Student: The target is a DUF4365 domain-containing protein from Pseudomonadota, and its site consists mostly of loops.

Target sequence: MDLAQQKEQFSVAYIKAIAAQAGLNNAHPSVDDDSIDLELIGKDFKGILRNPKIELQLKCTSRDLLNGNVIKFPLSLKNYNDLRGDNVLCPRYLAVLVIPENVQDWVEYKDEELILRNSCYWVSIRNHPKTYNKTKVTVDIPLKQRLTKETLVELMTLASKGEYL

The starting binder is a nanobody: QVQLAESGGGLVQAGGSLRLSCAASGRISNFKAMGWFRQAPGKERDFVAGIEIKDDSTYYADSVKGRFTITRDNYKNTLYLQMDSLKPEDTAVYYCKGLAFLPGGSGLLPVWGQGTLVTVSS

Co-folded model of the target and the binder:
């Protein structure tokens, strides 16, 4: 498994841990044709959809992309176009896991704790403009938008009401 | 482009009843789900009741459970909200919402009606 594959697997594991804490089920979509790595599934939410879904594109970076209060993340043109559309079955978000450069620092082992490093941040680029960039589009991911159990439940609640960010 | 239009709002005394209608310009079988929301003056728009079109599973906000009933009529392409035992705190603009399947099949379009005012006098 190369480093890029390790990053992909680590980001999936990171989100699944948070999703489990939130009581959310997960799946890799059997019809994954739109840059979606993970689907989170709610149960018994109070909205027009009792079992809402949200879909995530997962990215993982060890690069220092911070500029002020945002991460300036270079998203591929394909991912940008797949995530900015409003013609979707459920809400879609970009989630970027920031990790240490050295693989051995990704997980710290303590007697009573397992620490996954560092933090995951999310953004919606729904209805962002078409771009004429050739290969990549820089998107701003606010540091205040940390992906946690609480924010997953909030995004899922909005999805249950048919409200997309 | 499917449109939703609400009707049936009005003034009613506390303890009374109203039936709201939401007429769709197309077939409601083309919706994944439909529902009612309400917005009281100066407040956020809140969920009231929902129905999943495939199997008629219904859901209600705790504040209306037992008093309100959501139903649909596929022949008339109309969603209903029967509101019984009305209270002054039910006073709001009521909005119909649907999640319509897009043509060609893999997306949903959120669609809102324009709203109908319900006033419950004490």

What does the site offer?

Tutor: Numbering sequentially along each chain, without an antibody scheme, it includes target Phe45 to Arg50, Asp86 to Leu89, Arg126, and Lys161 to Tyr164, a mix of hydrophobic and polar groups. Every structure and binding outcome here is computed, not measured. The starting nanobody cannot be placed reliably on the target.

Student: Would changing binder Leu108 to Phe, in CDR3, make it bind less well?

Tutor: Yes, it is predicted to bind less well. Neither version docks convincingly, so contacts cannot explain why.

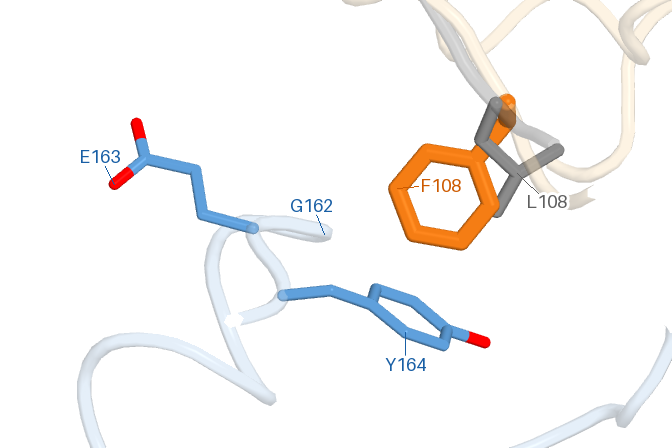
Leu108 to Phe, with the old binder overlaid on the new model: old side chain gray, new one orange, and target Gly162, Glu163 and Tyr164 blue. Only one of the repeated predictions is pictured each time, with dashes for its possible hydrogen bonds; the description keeps to bonds found in a majority of the models.

Student: Tell me whether the Ser106 to Arg mutant, also in CDR3, gains or loses affinity.

Tutor: Neither; predicted affinity is about unchanged. Placement remains uncertain, and Ser106 stays.

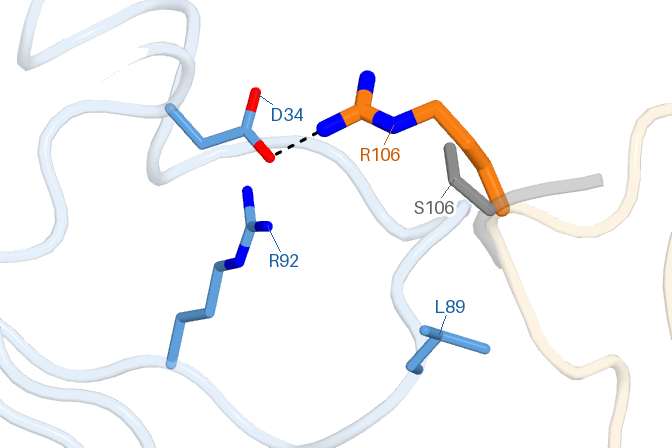
Ser106 to Arg, with target Asp34, Leu89 and Arg92.

Student: Is binding lower or higher after Leu108 to Met?

Tutor: Lower than the starting design's, by prediction. The more flexible side chain brings no settled interface to interpret.

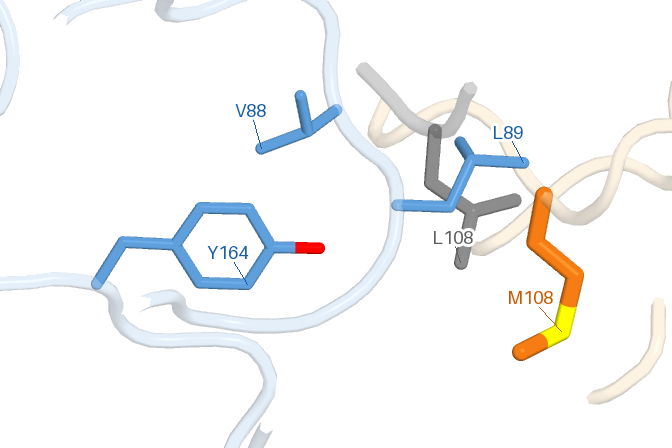
Leu108 to Met, with target Val88, Leu89 and Tyr164.

Student: Does Ala33 to Val, in CDR1, strengthen binding?

Tutor: No, modelled binding weakens. Valine adds branched bulk, but there are no dependable contacts to show whether that is the cause.

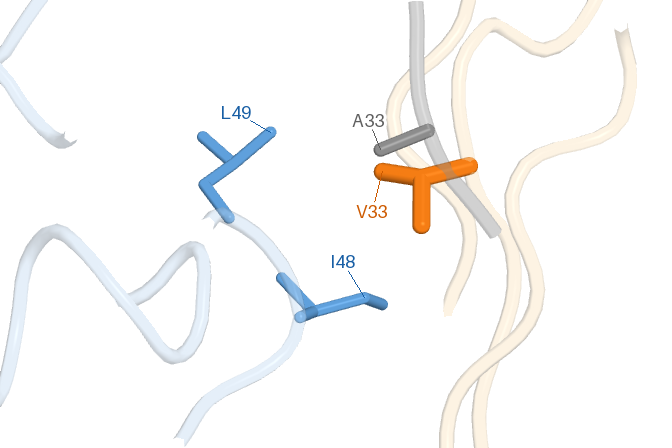
Ala33 to Val, with target Ile48 and Leu49.

Student: Is combining Ala33 to Ser, Thr58 to Trp and Gly107 to Gln, one in each CDR, beneficial, detrimental or neutral?

Tutor: Detrimental, in the prediction. The complex remains unresolved, and no single replacement can be blamed.

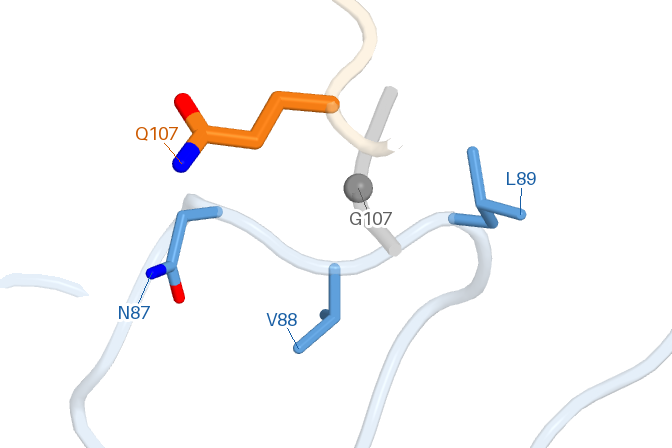
Gly107 to Gln, with target Asn87, Val88 and Leu89.

Student: What is the net effect of Leu99 to Phe, in CDR3?

Tutor: A net loss in predicted binding. The ring may fit poorly, though neither model is firm enough to tell.

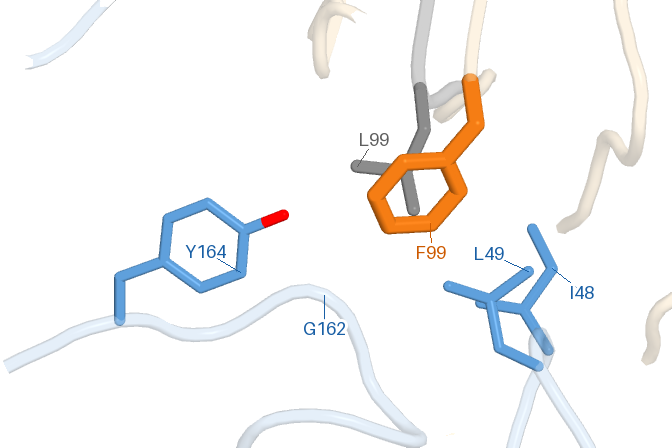
Leu99 to Phe, with target Ile48, Leu49, Gly162 and Tyr164.

Student: Would the Leu99 to Ser mutant bind less well than the starting design?

Tutor: Yes, it is expected to. No reliable contacts emerge, but losses with both a ring and a small polar group suggest leucine suits this position. The starting sequence remains the best design so far.

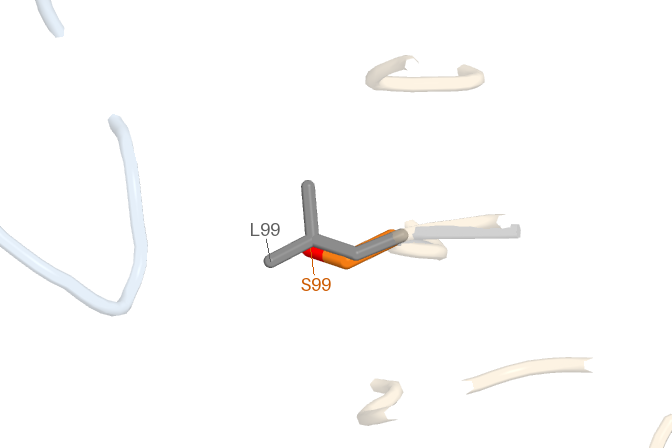
Leu99 to Ser, with the old binder overlaid on the new model and no target residue near enough to draw.

Student: Does the Leu102 to Arg mutant, in CDR3, gain or lose affinity?

Tutor: It gains predicted affinity and becomes the best design so far. The binder now has a well-defined placement, where Arg102 forms a salt bridge with target Asp86 and rests against target Asn87. That charge pairing, impossible for leucine, seems to outweigh having the target's positive Arg126 nearby.

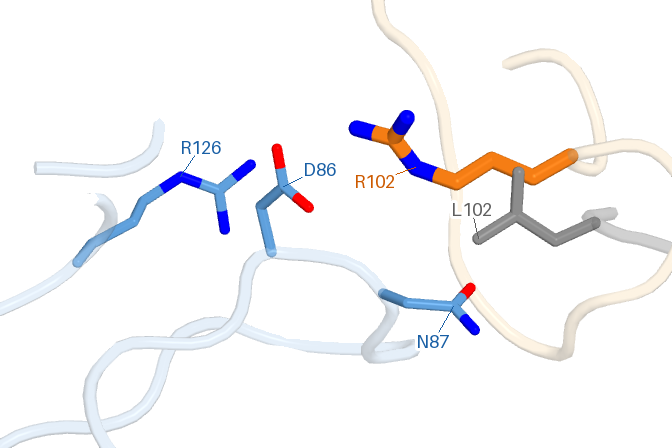
Leu102 to Arg, with target Asp86, Asn87 and Arg126.

Student: With Arg102 kept, is binding lower or higher after Tyr59 to Lys, in CDR2?

Tutor: Lower, as modelled. Tyr59 lies against target Arg50, whereas the mutant has no clear placement. Lysine may give up the ring's packing while putting positive charge beside an arginine.

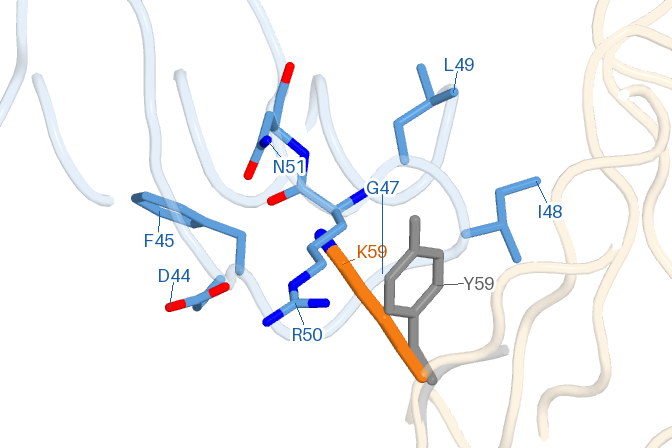
Tyr59 to Lys, overlaid on the earlier complex, with target residues including Gly47, Ile48 and Arg50.

Student: Does Leu99 to Ala strengthen binding?

Tutor: No, predicted binding gets far weaker. Leu99 nestles against target Ile48, Leu49 and Gly162. Alanine probably leaves this hydrophobic patch unfilled, and the docking becomes uncertain.

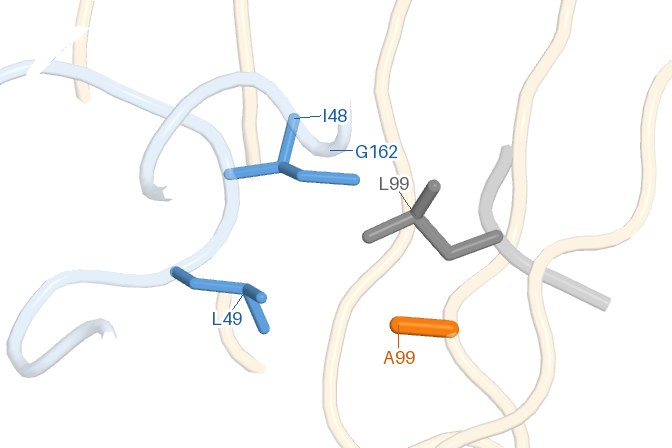
Leu99 to Ala, with target Ile48, Leu49 and Gly162.

Student: Choose one label for Arg102 to Glu: beneficial, detrimental or neutral.

Tutor: Detrimental to computed binding, with no trustworthy arrangement left. Reversing the charge likely turns attraction to target Asp86 into repulsion, which target Arg126 apparently cannot offset.

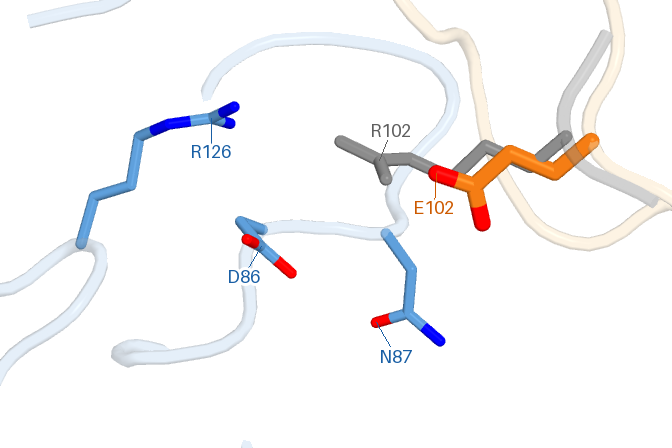
Arg102 to Glu, with target Asp86, Asn87 and Arg126.

Student: What is the net effect of Gly107 to Arg, in CDR3?

Tutor: A predicted loss. The Gly107 backbone hydrogen-bonds to target Asn87, while the mutant no longer docks clearly. The loop may need glycine's small size or flexibility.

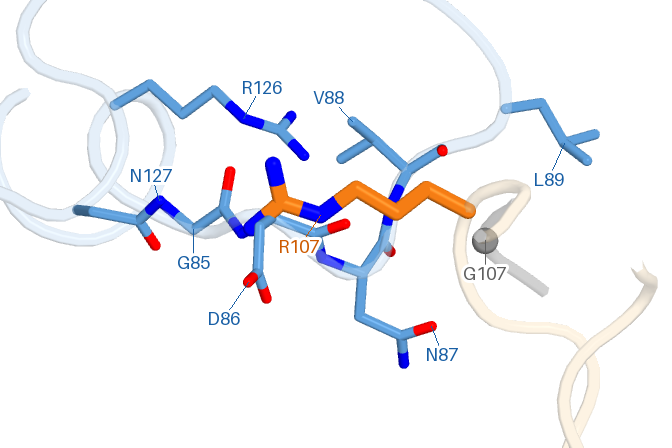
Gly107 to Arg, overlaid on the earlier complex, with target residues including Asp86, Asn87, Val88 and Arg126.

Student: Would the Arg102 to Tyr mutant bind less well than the best design so far?

Tutor: No, it is predicted to bind better, and Tyr102 is carried forward. The salt bridge goes, but the ring lies against target Asp86 and Asn87, and binder Pro110 gains contact with target Tyr164. That packing, plus relief from repulsion by target Arg126, may explain the gain.

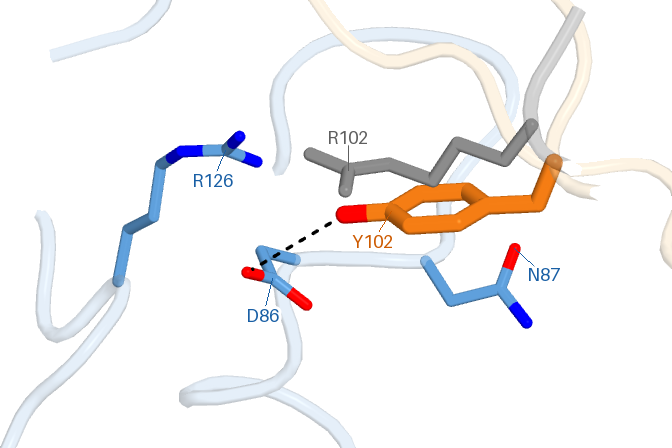
Arg102 to Tyr, with target Asp86, Asn87 and Arg126.

Student: Is binding lower or higher after Leu108 to Ile?

Tutor: Lower in the prediction, so Leu108 stays. Both residues make a backbone-to-backbone hydrogen bond with target Val88 and touch target Leu89, and isoleucine also reaches target Tyr164. Binder Ser106 gains a hydrogen bond to target Asn87, but Tyr102 loses its packing against target Asp86. These mixed changes do not clearly explain the loss.

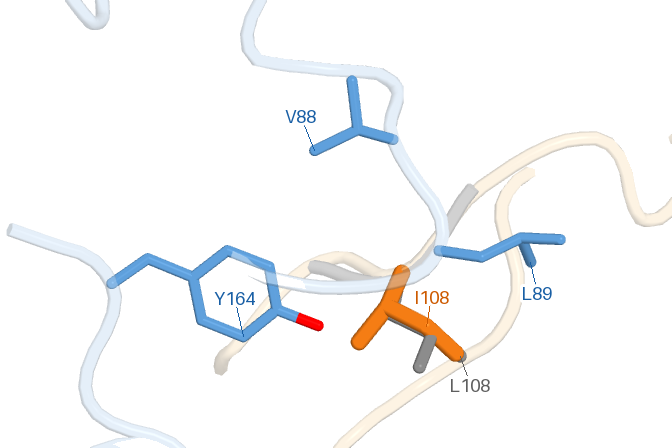
Leu108 to Ile, with target Val88, Leu89 and Tyr164.

Student: Does Tyr59 to Arg strengthen binding?

Tutor: Yes, modelled binding strengthens, making this the best design so far. Arg59 keeps the contact with target Arg50, despite their like charges, and adds hydrogen bonds to the backbone of target Gly47 and Ile48. Since lysine fares worse than tyrosine, albeit alongside Arg102, the benefit probably comes from arginine's flat, hydrogen-bonding guanidinium group more than its charge.

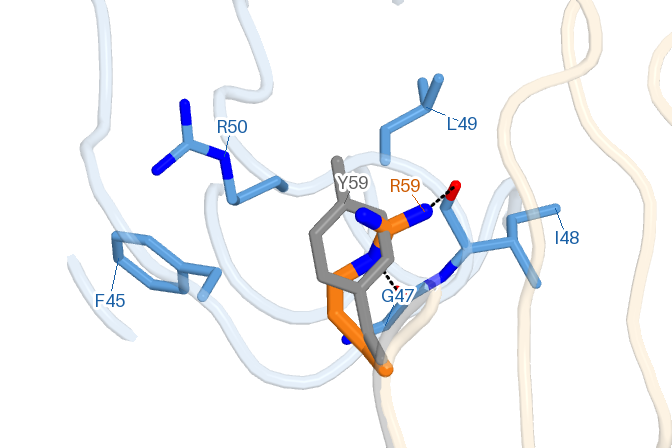
Tyr59 to Arg, with target residues including Gly47, Ile48 and Arg50.

Student: Do Lys32 to Arg in CDR1, Tyr102 to Arg and Ser106 to Leu together strengthen binding?

Tutor: No, predicted binding weakens, and none is kept. Either residue at 32 touches target Leu49, and Leu106, like serine, only grazes the target. Arg102 trades the hydrogen bond tyrosine now makes with target Asp86 for a salt bridge, again near target Arg126. Packing is lost between binder Glu52 and target Leu49, and between binder Pro110 and target Tyr164. That may matter, but cannot be traced to one replacement.

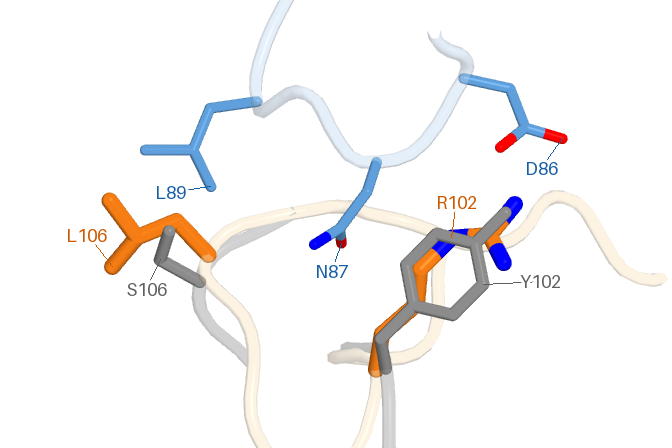
Tyr102 to Arg and Ser106 to Leu, with target Asp86, Asn87 and Leu89.

Student: Choose one label for Ile53 to Trp in CDR2, Tyr102 to Arg and Leu108 to Ile together: beneficial, detrimental or neutral.

Tutor: Beneficial, by prediction, and all are kept. Like tyrosine, Arg102 lies against target Asp86 and Asn87, but it grips Asp86 through both a salt bridge and a hydrogen bond to its backbone, despite nearby Arg126. Ile108 retains leucine's contacts and adds target Tyr164. Binder Lys97 gains a salt bridge with target Glu163 and contact with target Ile48, which Leu99 loses.

Neither residue at 53 touches the target steadily, and Ile108 alone is unfavorable in an earlier background, so the credit belongs to the combination.

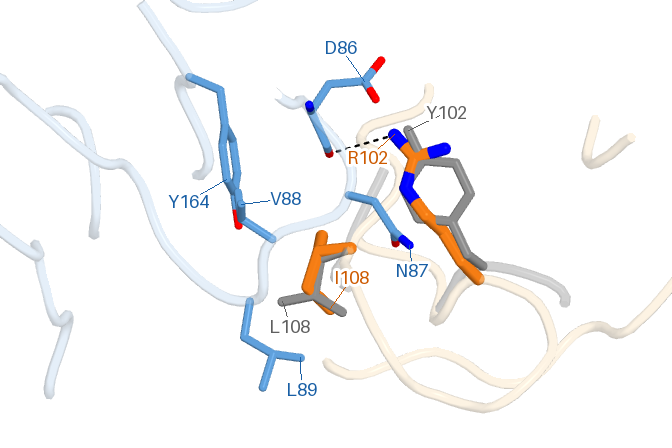
Leu108 to Ile and Tyr102 to Arg, with target Asp86, Asn87, Val88, Leu89 and Tyr164.

Student: Which design is best overall?

Tutor: That last mutant, carrying Trp53, Arg59, Arg102 and Ile108. It is predicted to bind far better than the start, with a confidently modelled interface.

Its sequence: QVQLAESGGGLVQAGGSLRLSCAASGRISNFKAMGWFRQAPGKERDFVAGIEWKDDSTRYADSVKGRFTITRDNYKNTLYLQMDSLKPEDTAVYYCKGLAFRPGGSGILPVWGQGTLVTVSS

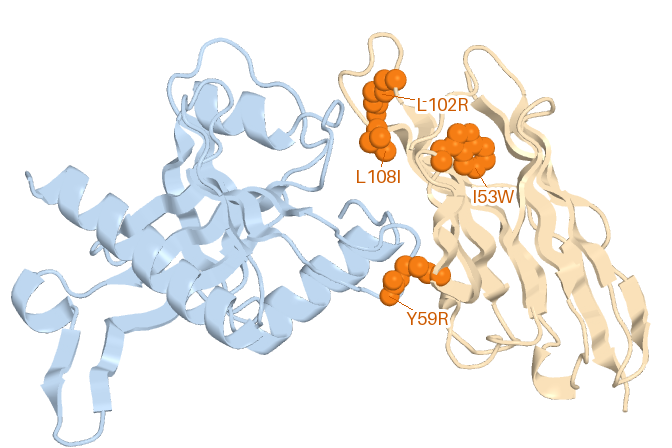
The final complex, with the target pale blue, the binder pale orange and side chains that differ from the start as orange spheres.

Student: What does this target want from a binder?

Tutor: The predictions favor a CDR3 that follows the target loop from Asp86 to Leu89. Binder position 102 suits arginine or tyrosine, which can both pack and hydrogen-bond at Asp86. Ser106 and the Gly107 backbone bond to target Asn87. Position 108 pairs its backbone with target Val88 and suits leucine or isoleucine, depending on the other replacements.

They also favor hydrophobic cover, with Leu99 against target Leu49, framework Phe37 and Phe47 against target Ile48, and Ile108 and Pro110 against target Tyr164. Salt bridges join binder Lys97 to target Glu163 and binder Asp62 to target Lys46. Arginine is preferred at 59, against target Arg50, although its hydrogen bonds to the target backbone do not appear in the final model.

The predictions disfavor shrinking Leu99 or making it aromatic, glutamate at 102, lysine at 59, arginine at 107 and, on less certain structural grounds, valine at 33 and phenylalanine or methionine at 108.